The binder covered a stretch of β-strands and neighbouring loops on the DUF5666 domain-containing protein from a Deltaproteobacteria bacterium. This surface mixed valine and threonine side chains with exposed backbone, lysines and glutamates.

Target sequence: MNLKRTIGTALLALTLVPAYVAAAEDMELKATVVSKGEKEIKVKTKDDEKTILVGSKTKGLENAKEGSKVTIKYTEKEGQLRATEINPR

Starting antibody Fv: VH: EVQLQQSGPELVKPGASVKMSCKASGYDFTDSVMHWVKQKPGQGLEWIGYIIPSIDYTKYNEKFKGKATLTSDKSSSTAYMELSSLTSEDSAVYYCARLGDDFYWGQGTLVTVSA VL: DIVMTQSPATLSVTPGDRVSLSCRASQSVYSDLHWYRQKSHESPRLLIKYASTLESGIPSRFSGSGSGSDFTLSINSVEPEDVGVYYCQNVQTFPYTFGSGTKLEIK

Backbone model:
Amino acid sequence: MNLKRTIGTALLALTLVPAYVAAAEDMELKATVVSKGEKEIKVKTKDDEKTILVGSKTKGLENAKEGSKVTIKYTEKEGQLRATEINPR
Amino acid sequence: EVQLQQSGPELVKPGASVKMSCKASGYDFTDSVMHWVKQKPGQGLEWIGYIIPSIDYTKYNEKFKGKATLTSDKSSSTAYMELSSLTSEDSAVYYCARLGDDFYWGQGTLVTVSA
Amino acid sequence: DIVMTQSPATLSVTPGDRVSLSCRASQSVYSDLHWYRQKSHESPRLLIKYASTLESGIPSRFSGSGSGSDFTLSINSVEPEDVGVYYCQNVQTFPYTFGSGTKLEIK
């Protein structure tokens, strides 16, 4: 194993797993909107209730109406969920 | 045109129960919320709770837990409220209301609890 | 529960007057507040949603302002048909409490 191949081959194999977790992933959920406020919505999923932050950068925020069925794309930071996109379903 | 047609007035005795109805038309009952509101004679408005018919989800003002029970029948587009263990404090007009992007109130159901 | 305090309890005015009705929340509701008018023997009617958005079909003499805990409903030139009781409602968090009401009368 020479230094050029070892750096490219063995280190890539050993280092790729940990870096995978660092990216913030857009997640998706299906829910019914149970309340709509200026800065947050509360939703009922199949199993639980969630509070999801919303704002001017939330695509499709007009689709979040109390009682409506939606699919929500969101991110999580410091235990807070933030909607990136809200679509009718 | 949206309509919320409530059942007629009720005269009931203390300790009894009453179940009133609110029939909705002119919109998708299953993509909406039905609120219930109490108004005692000559007094203000009290929010009782609401129901989301599509998922049978209810939320109550804590003051009305054990007093009011909200149900719905999606096939008839009808929301129901049952009041139990009636006392004179329950004598009021009860409204069903759609309070979302569109706002509409039923005409009210008068409940009179008479000893 | 969020207490919604309305003042004055009764407001007697002359047609054409500019009036302001106050609603104060016991904690911040941001802009999650609605205003209704109830005429005698009628169901309530929405006037203003989310503190400042005028409901379709409501005359432009009505306006709403404020955020947080202090809100105002304004009528810039009162007309005789504006008599009734005005209610504010918290819609930020359960329970969705109403204010005690302001009765608007014509002198």
């Amino acid at each position: 194993m020479n230094l050029k191949r070892t750096i490219g081959t063995a280190l890539l194999a050993l280092t790729l797993v940990p870096a995978y977790v660092a990216a913030a992933e857009d997640m998706e959920l299906k829910a019914t909107v149970v309340s709509k406020g200026e800065k947050e919505i509360k939703v009922k999923t199949k199993d639980d209730e969630k509070t999801i932050l919303v704002g001017s950068k939330t695509k499709g925020l007009e689709n979040a109406k109390e009682g409506s069925k939606v699919t929500i794309k969101y991110t999580e930071k410091e235990g807070q969920l933030r909607a990136t996109e809200i679509n009718p379903r | 045109e949206v309509q919320l047609q409530q059942s007629g007035p009720e005269l009931v005795k203390p300790g009894a129960s009453v179940k009133m109805s609110c029939k909705a038309s002119g919109y998708d009952f299953t993509d909406s919320v039905m609120h219930w509101v109490k108004q005692k004679p000559g007094q203000g408005l009290e929010w009782i709770g609401y129901i989301i018919p599509s998922i049978d989800y209810t939320k109550y003002n804590e003051k009305f837990k054990g007093k009011a029970t909200l149900t719905s029948d999606k096939s008839s587009s009808t929301a129901y409220m049952e009041l139990s263990s009636l006392t004179s404090e329950d004598s009021a007009v009860y409204y069903c209301a759609r309070l979302g992007d569109d706002f509409y109130w039923g005409q009210g159901t008068l409940v009179t609890v008479s000893a | 529960d969020i207490v919604m305090t309305q003042s004055p309890a009764t407001l007697s005015v002359t047609p054409g007057d500019r009036v302001s009705l106050s609603c104060r929340a016991s904690q911040s509701v941001y802009s999650d507040l609605h205003w209704y008018r109830q005429k005698s023997h009628e169901s309530p009617r929405l006037l203003i949603k989310y503190a400042s958005t005028l409901e379709s079909g409501i005359p432009s003499r009505f306006s709403g302002s404020g955020s947080g805990s202090d809100f105002t409903l304004s009528i810039n030139s009162v007309e005789p048909e504006d008599v009734g009781v005005y209610y504010c409602q918290n819609v930020q968090t359960f329970p969705y409490t109403f204010g005690s009401g302001t009765k608007l009368e014509i002198k």

Every structure and every effect on binding described here came from computation, not measurement. Heavy-chain residues carry the prefix H:, light-chain residues L:, and target residues none. Numbering is sequential along each chain and follows no antibody scheme.

In the starting model, CDR-H2 lay across Thr32, Val34, Lys44 and Glu49, while CDR-L1 met the loop at Gly37 and Glu38. L:Tyr96 hydrogen-bonded to Glu66, and H:Asp101 formed a salt bridge with Lys65.

The first mutant changed H:threonine 30 to tyrosine and H:isoleucine 52 to tyrosine. The threonine had grazed Gly67 and Lys69, and the isoleucine had rested on Thr32 and Val34. Predicted binding was sharply reduced, and the starting design remained the running best. No reliable pose emerged. A large ring may have crowded position 52, but the effects of the changes could not be separated.

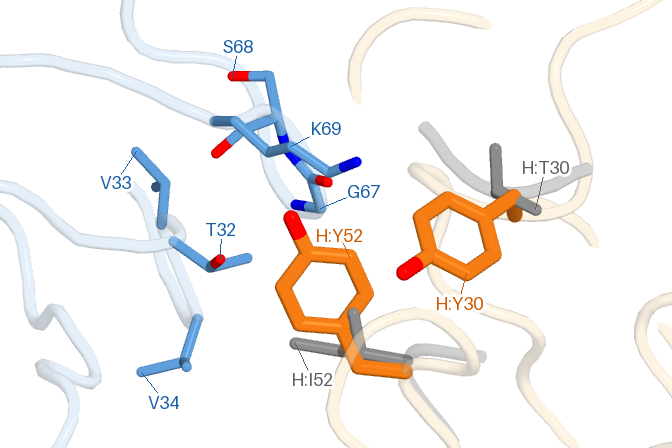
H:Tyr52 and H:Tyr30 on the earlier pose near Thr32, Val34, Gly67 and Lys69, with old side chains gray, new ones orange and target residues blue. Each close-up shows one of several predicted models, with close polar atoms joined by dashes; only those that persist from model to model count as bonds in the text.

Another mutant paired H:isoleucine 52 to leucine with L:aspartate 32 to tyrosine. The isoleucine had touched Thr32 and Val34, while the aspartate had lain against Gly37 and Glu38, hydrogen-bonding to the latter's backbone. Predicted affinity increased, and both changes were carried forward. H:Leu52 now touched Gly67, and L:Tyr32 covered Gly37 and Glu38 with a hydrogen bond to the Gly37 backbone. L:Ser31 lost its bonds to Glu38, but L:Gln92 gained one to that residue's backbone, and H:Asp31 traded contact with Ser68 for a salt bridge to Lys69. Replacing an acid beside Glu38 with a ring that could lie over glycine plausibly helped, though leucine may have contributed too.

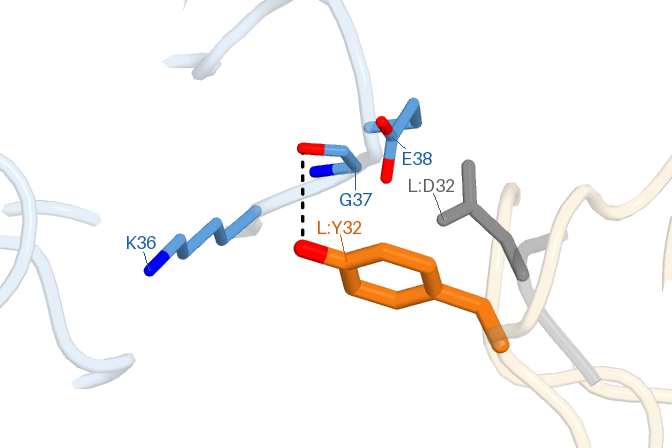
L:Aspartate 32 to tyrosine, beside Lys36, Gly37 and Glu38.

Changing L:tyrosine 32 to glutamine replaced that ring over Gly37 and Glu38. The mutant was much less likely to bind, by the model, and was dropped. Its position on the target was uncertain. Glutamine could still form hydrogen bonds, so the tyrosine's broad, rigid face was probably part of its value.

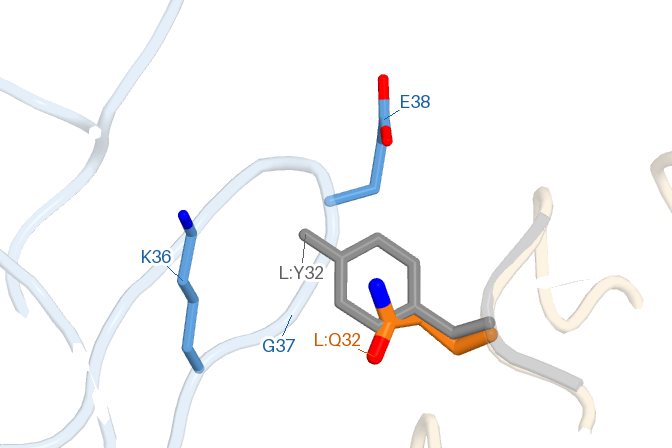
L:Tyrosine 32 to glutamine, overlaid on the earlier pose by Lys36, Gly37 and Glu38.

H:Tyrosine 57 to threonine altered a residue that had leaned on Val34 and Glu49 and hydrogen-bonded to the glutamate. This mutant ranked far below the running best, with no dependable pose. Threonine retained a hydroxyl but was presumably too short to span the same surface.

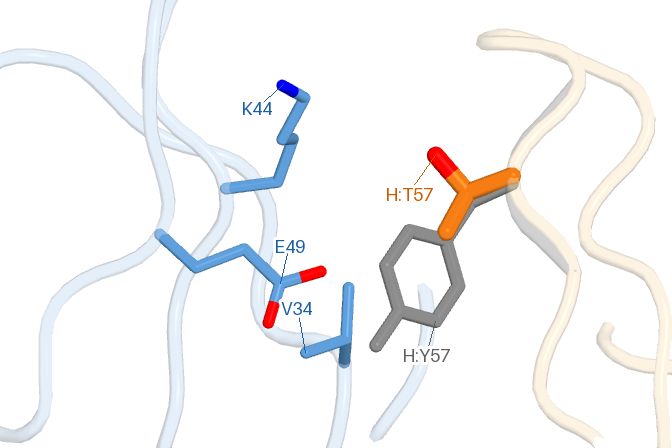
H:Tyrosine 57 to threonine, overlaid on the earlier pose by Val34, Lys44 and Glu49.

H:Serine 32 to lysine concerned a CDR-H1 residue with no lasting target contact. Predicted binding was improved, and the mutant became the running best. The lysine made no lasting contact either, so the interface did not explain the gain.

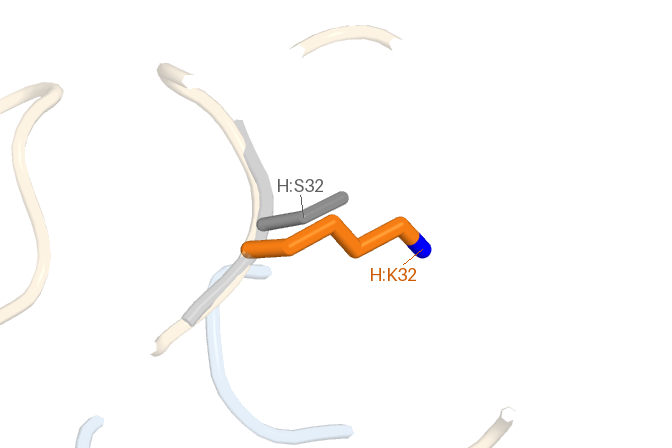
H:Serine 32 to lysine, with no target residue near enough to draw.

Next came L:tyrosine 30 to aspartate together with L:tyrosine 96 to leucine. The former tyrosine had rested against Glu38 and Lys39, and the latter had hydrogen-bonded to Glu66. The pair was predicted to impair binding severely and was discarded. Neither new residue held on to the target, and the pose shifted. H:Tyr50 still touched Val34 but lost its bond to that backbone, H:Leu52 moved from Gly67 to Thr32, H:Ile55 left Thr32, and the H:Val33 backbone bonded to Glu66. Aspartate may have been repelled by Glu38, and leucine had no hydroxyl to offer Glu66.

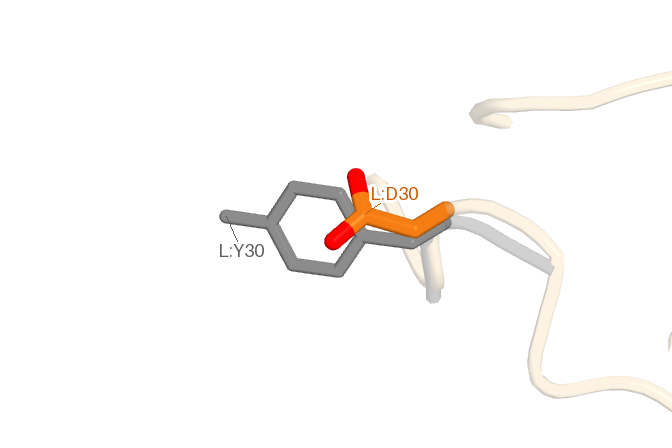
L:Tyrosine 30 to aspartate, with the old binder laid onto the new pose and no target residue within drawing range.

A triple mutant combined H:tyrosine 57 to phenylalanine, H:aspartate 101 to serine and L:phenylalanine 94 to tryptophan. H:Tyr57 had contacted Val34 and Glu49, H:Asp101 by now only brushed Lys65, and L:Phe94 had sat on Ser35. The mutant ranked higher and became the running best. H:Phe57 gave up the hydrogen bond to Glu49 but lay against Val34, Lys44 and Glu49, while H:Ser101 made no persistent contact. L:Trp94 spread over Val34, Ser35 and Lys42, and L:Tyr96 gained a hydrogen bond to Ser35. Wider aromatic coverage of the strands was a plausible cause, although this mutant alone could not apportion the credit.

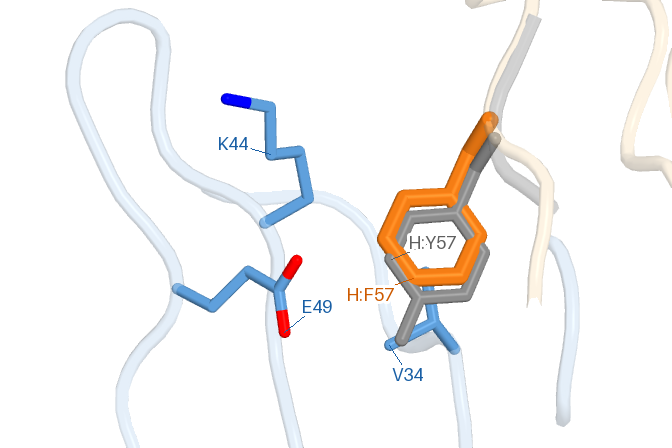
H:Tyrosine 57 to phenylalanine, among Val34, Lys44 and Glu49.

L:Tryptophan 94 to phenylalanine reversed just the change over Val34, Ser35 and Lys42. Predicted affinity decreased steeply, so tryptophan stayed. The complex could not be placed with confidence. Phenylalanine had been tolerated in earlier designs, but alongside H:Phe57 and H:Ser101 the larger ring seemed necessary, perhaps for its reach to Val34 and Lys42.

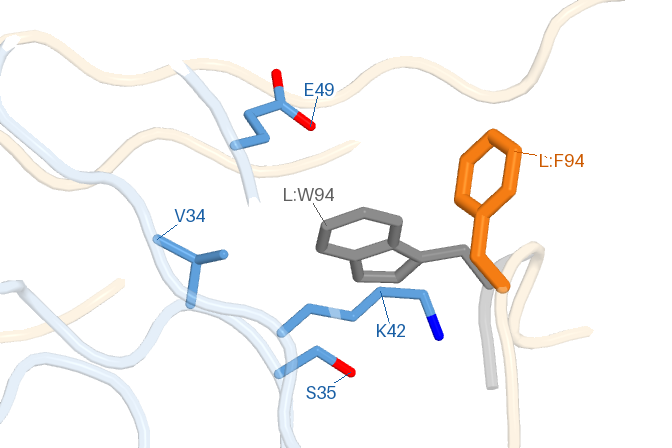
L:Tryptophan 94 to phenylalanine, overlaid on the earlier pose by Val34, Ser35, Lys42 and Glu49.

The following mutant carried H:tyrosine 50 to asparagine, L:tyrosine 32 to phenylalanine and L:glutamine 92 to glycine. H:Tyr50 had bonded to the Val34 backbone, and L:Tyr32, still over Gly37 and Glu38, now bonded to Lys36. L:Gln92 had touched Gly37 and bonded to the Glu38 backbone. By the model, binding became far less likely, and none of the changes was kept. No trustworthy pose was found. Each change removed or shortened a hydrogen-bonding side chain, so any of them could have been responsible.

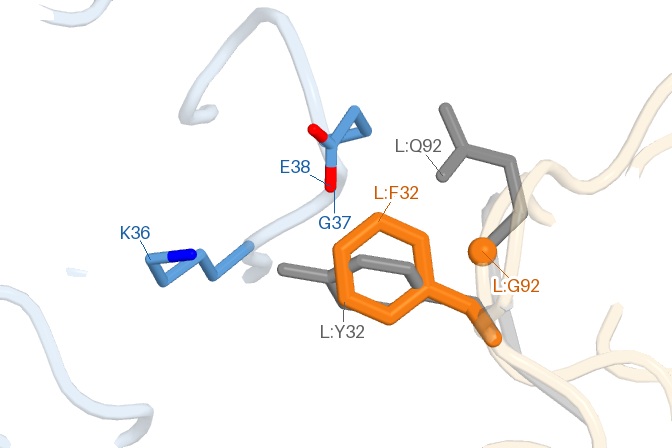
L:Tyrosine 32 to phenylalanine and L:glutamine 92 to glycine, overlaid on the earlier pose by Lys36, Gly37 and Glu38.

L:Tyrosine 96 to phenylalanine removed only the hydroxyl that had bonded to Ser35 and Glu66. Predicted binding was greatly reduced, and the running best stood. The model settled on no clear pose. With the ring preserved, the result pointed to those hydrogen bonds as an anchor between the strand and the Glu66 loop.

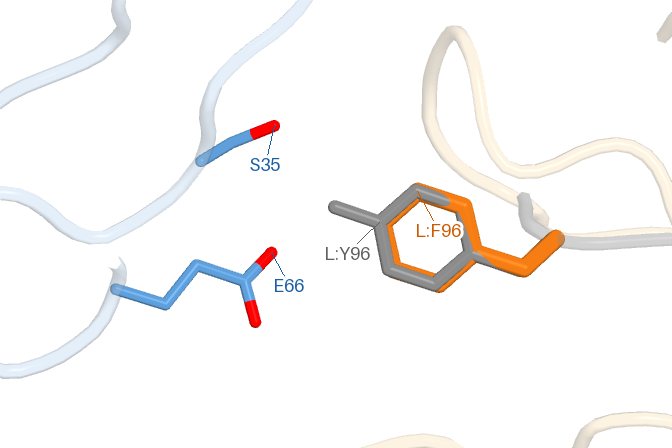
L:Tyrosine 96 to phenylalanine, overlaid on the earlier pose by Ser35 and Glu66.

L:Tryptophan 94 to phenylalanine was then combined with L:tyrosine 96 to glutamate, altering both the cover over Val34, Ser35 and Lys42 and the bonds to Ser35 and Glu66. The mutant ranked much lower and was set aside, again without a credible pose. An acid facing Glu66 was probably unfavorable, but the change at L:94 had already been very costly by itself.

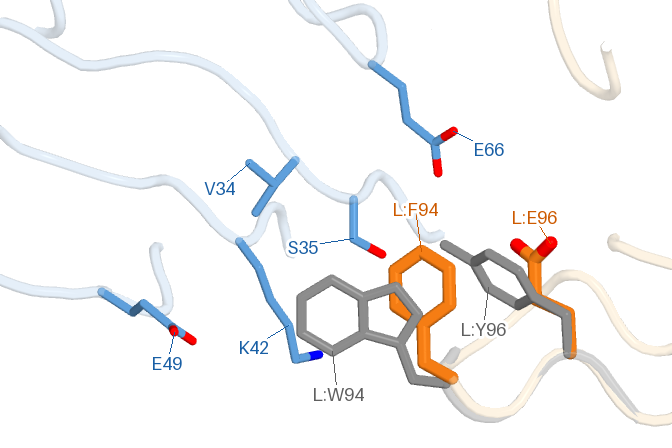
L:Tryptophan 94 to phenylalanine and L:tyrosine 96 to glutamate, overlaid on the earlier pose by Val34, Ser35, Lys42, Glu49 and Glu66.

H:Isoleucine 55 to asparagine accompanied L:tyrosine 32 to histidine. The isoleucine had nestled against Thr32 and Lys44, and the tyrosine had covered Gly37 and Glu38 while bonding to Lys36. Predicted affinity decreased markedly, and both changes were dropped. The pose was unresolved. Asparagine may have suited the nonpolar parts of Thr32 and Lys44 poorly, or histidine may have fallen short of Lys36.

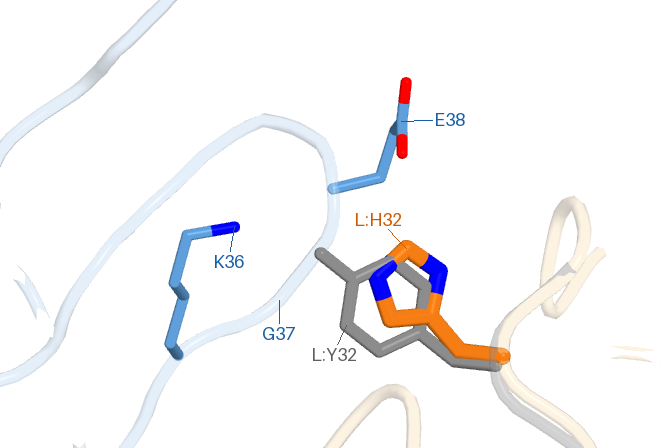
L:Tyrosine 32 to histidine, overlaid on the earlier pose by Lys36, Gly37 and Glu38.

H:Phenylalanine 57 to leucine replaced the ring lying on Val34, Lys44 and Glu49. The change was predicted to impair binding heavily and was not retained. No convincing pose resulted. Since tyrosine and phenylalanine had both served here, the site appeared to need a flat aromatic face beyond mere hydrophobicity.

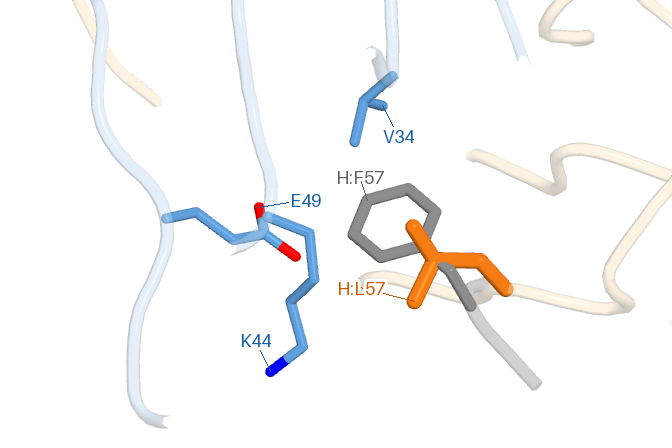
H:Phenylalanine 57 to leucine, near Val34, Lys44 and Glu49.

Another triple mutant changed H:leucine 52 to histidine, L:tyrosine 32 to isoleucine and L:tyrosine 96 to lysine. These residues had respectively met Gly67, the Lys36 to Glu38 stretch, and Ser35 with Glu66. The model judged it far less likely to bind, and the running best held. Its placement was unreliable. Lysine might have paired with Glu66, but any such benefit did not make up for losing both tyrosines and the leucine.

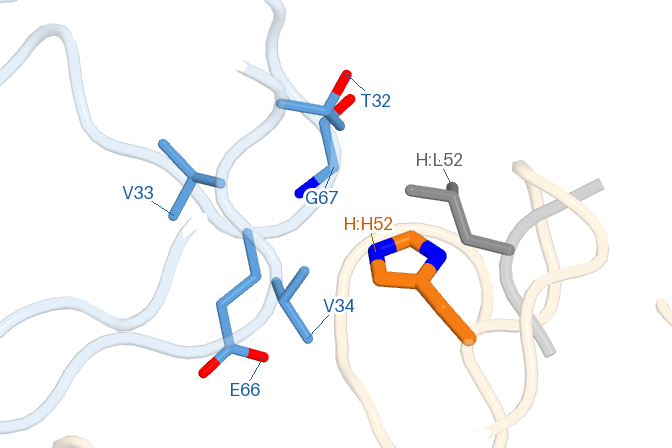
H:Leucine 52 to histidine, near Thr32, Val34, Glu66 and Gly67.

H:Tyrosine 50 to isoleucine was paired with L:tyrosine 32 to threonine, affecting the bond to the Val34 backbone and the contacts from Lys36 to Glu38. The mutant ranked far lower and was discarded. In a shifted pose, H:Ile50 only skimmed Val34, while L:Thr32 touched Gly37 and bonded to the Glu38 backbone. H:Lys59 gained a salt bridge to Glu49, but H:Ile55 lost Thr32, L:Tyr30 lost its contact with Glu38, and L:Gln92 no longer rested on Gly37. The smaller side chains apparently could not hold the original arrangement.

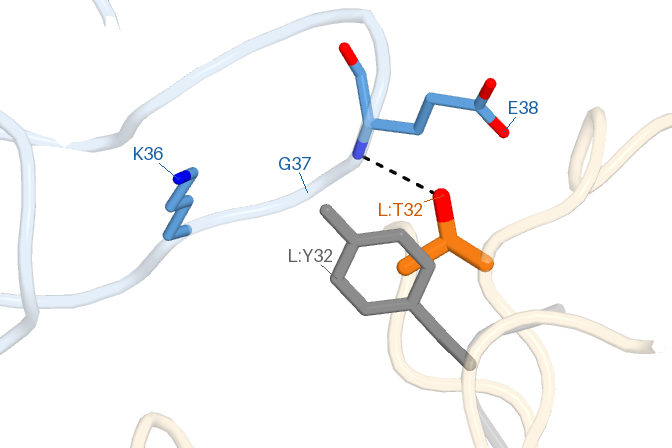
L:Tyrosine 32 to threonine, beside Lys36, Gly37 and Glu38.

H:Serine 101 to aspartate restored the starting residue where the serine had made no sustained contact. Predicted affinity increased, giving a new running best. The aspartate showed no sustained contact either. Longer-range attraction to Lys65 was conceivable, but the contacts did not establish a cause. The result did suggest that serine had not driven the earlier triple mutant's gain.

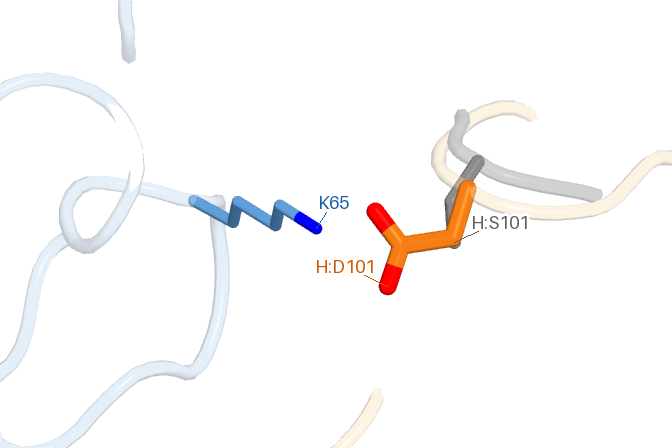
H:Serine 101 to aspartate, near Lys65.

H:Tyrosine 50 to arginine replaced the residue bonded to the Val34 backbone. Predicted binding was strongly reduced, so tyrosine remained. The model gave no secure pose. Arginine could donate hydrogen bonds, but its flexible, charged side chain probably could not reproduce a hydroxyl held in place by a ring.

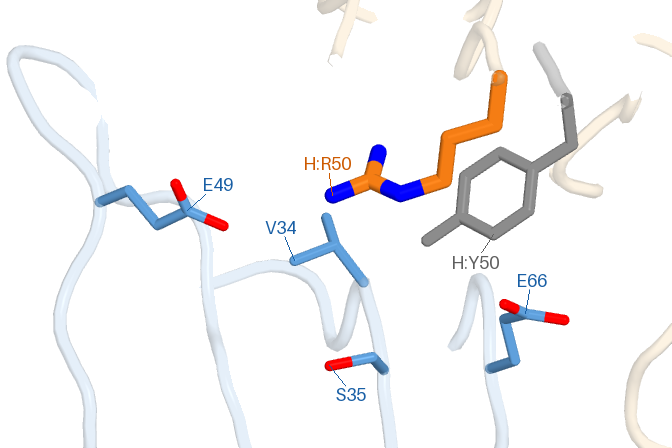
H:Tyrosine 50 to arginine, near Val34, Ser35, Glu49 and Glu66.

H:Phenylalanine 57 to proline altered the residue covering Val34, Lys44 and Glu49. This mutant ranked far below the running best and had no well-defined pose. Like threonine and leucine, proline lacked the aromatic face, and it may also have distorted the CDR-H2 backbone.

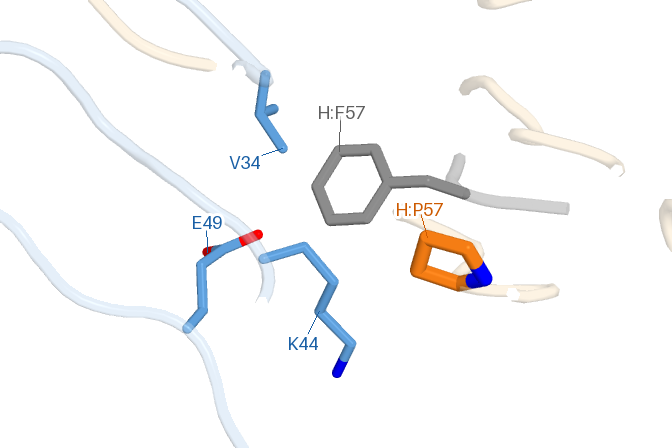
H:Phenylalanine 57 to proline, near Val34, Lys44 and Glu49.

The best design overall was the mutant that restored H:Asp101. It differed from the start by H:Lys32, H:Leu52, H:Phe57, L:Tyr32 and L:Trp94, ranked far higher, and had a confidently predicted interface.

Final sequence: VH: EVQLQQSGPELVKPGASVKMSCKASGYDFTDKVMHWVKQKPGQGLEWIGYILPSIDFTKYNEKFKGKATLTSDKSSSTAYMELSSLTSEDSAVYYCARLGDDFYWGQGTLVTVSA VL: DIVMTQSPATLSVTPGDRVSLSCRASQSVYSYLHWYRQKSHESPRLLIKYASTLESGIPSRFSGSGSGSDFTLSINSVEPEDVGVYYCQNVQTWPYTFGSGTKLEIK

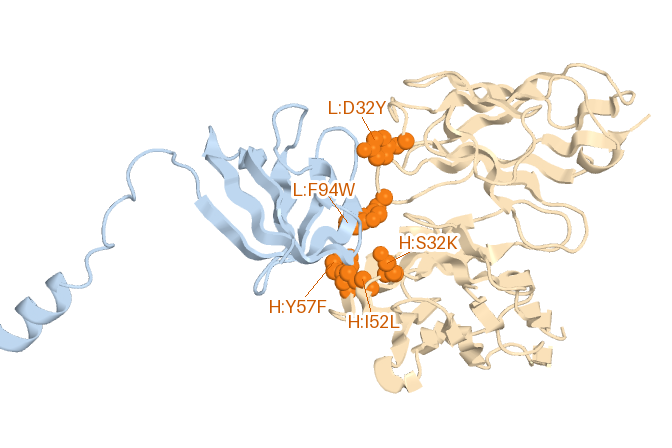
The whole final complex, with the target pale blue, the binder pale orange and side chains differing from the start as orange spheres.

The predictions favored aromatic cover over the strands around Val34: phenylalanine or tyrosine at H:57, toward Lys44 and Glu49, and tryptophan at L:94, toward Ser35 and Lys42. They also favored tyrosines at H:50 for the Val34 backbone, at L:96 for Ser35 and Glu66, and at L:32 for the Lys36 to Glu38 stretch. Aliphatic residues at H:52 and H:55, with L:Tyr30 and L:Gln92 along the Glu38 loop, completed the interface, though these were changed only in combinations. H:Lys32 and H:Asp101 were preferred without lasting contacts to explain why. The changes to avoid, by the model, were nonaromatic residues at H:57, a smaller ring at L:94, loss of the L:96 hydroxyl, replacement of the tyrosines at H:50 and L:32, and, less certainly, new acids facing Glu38 or Glu66.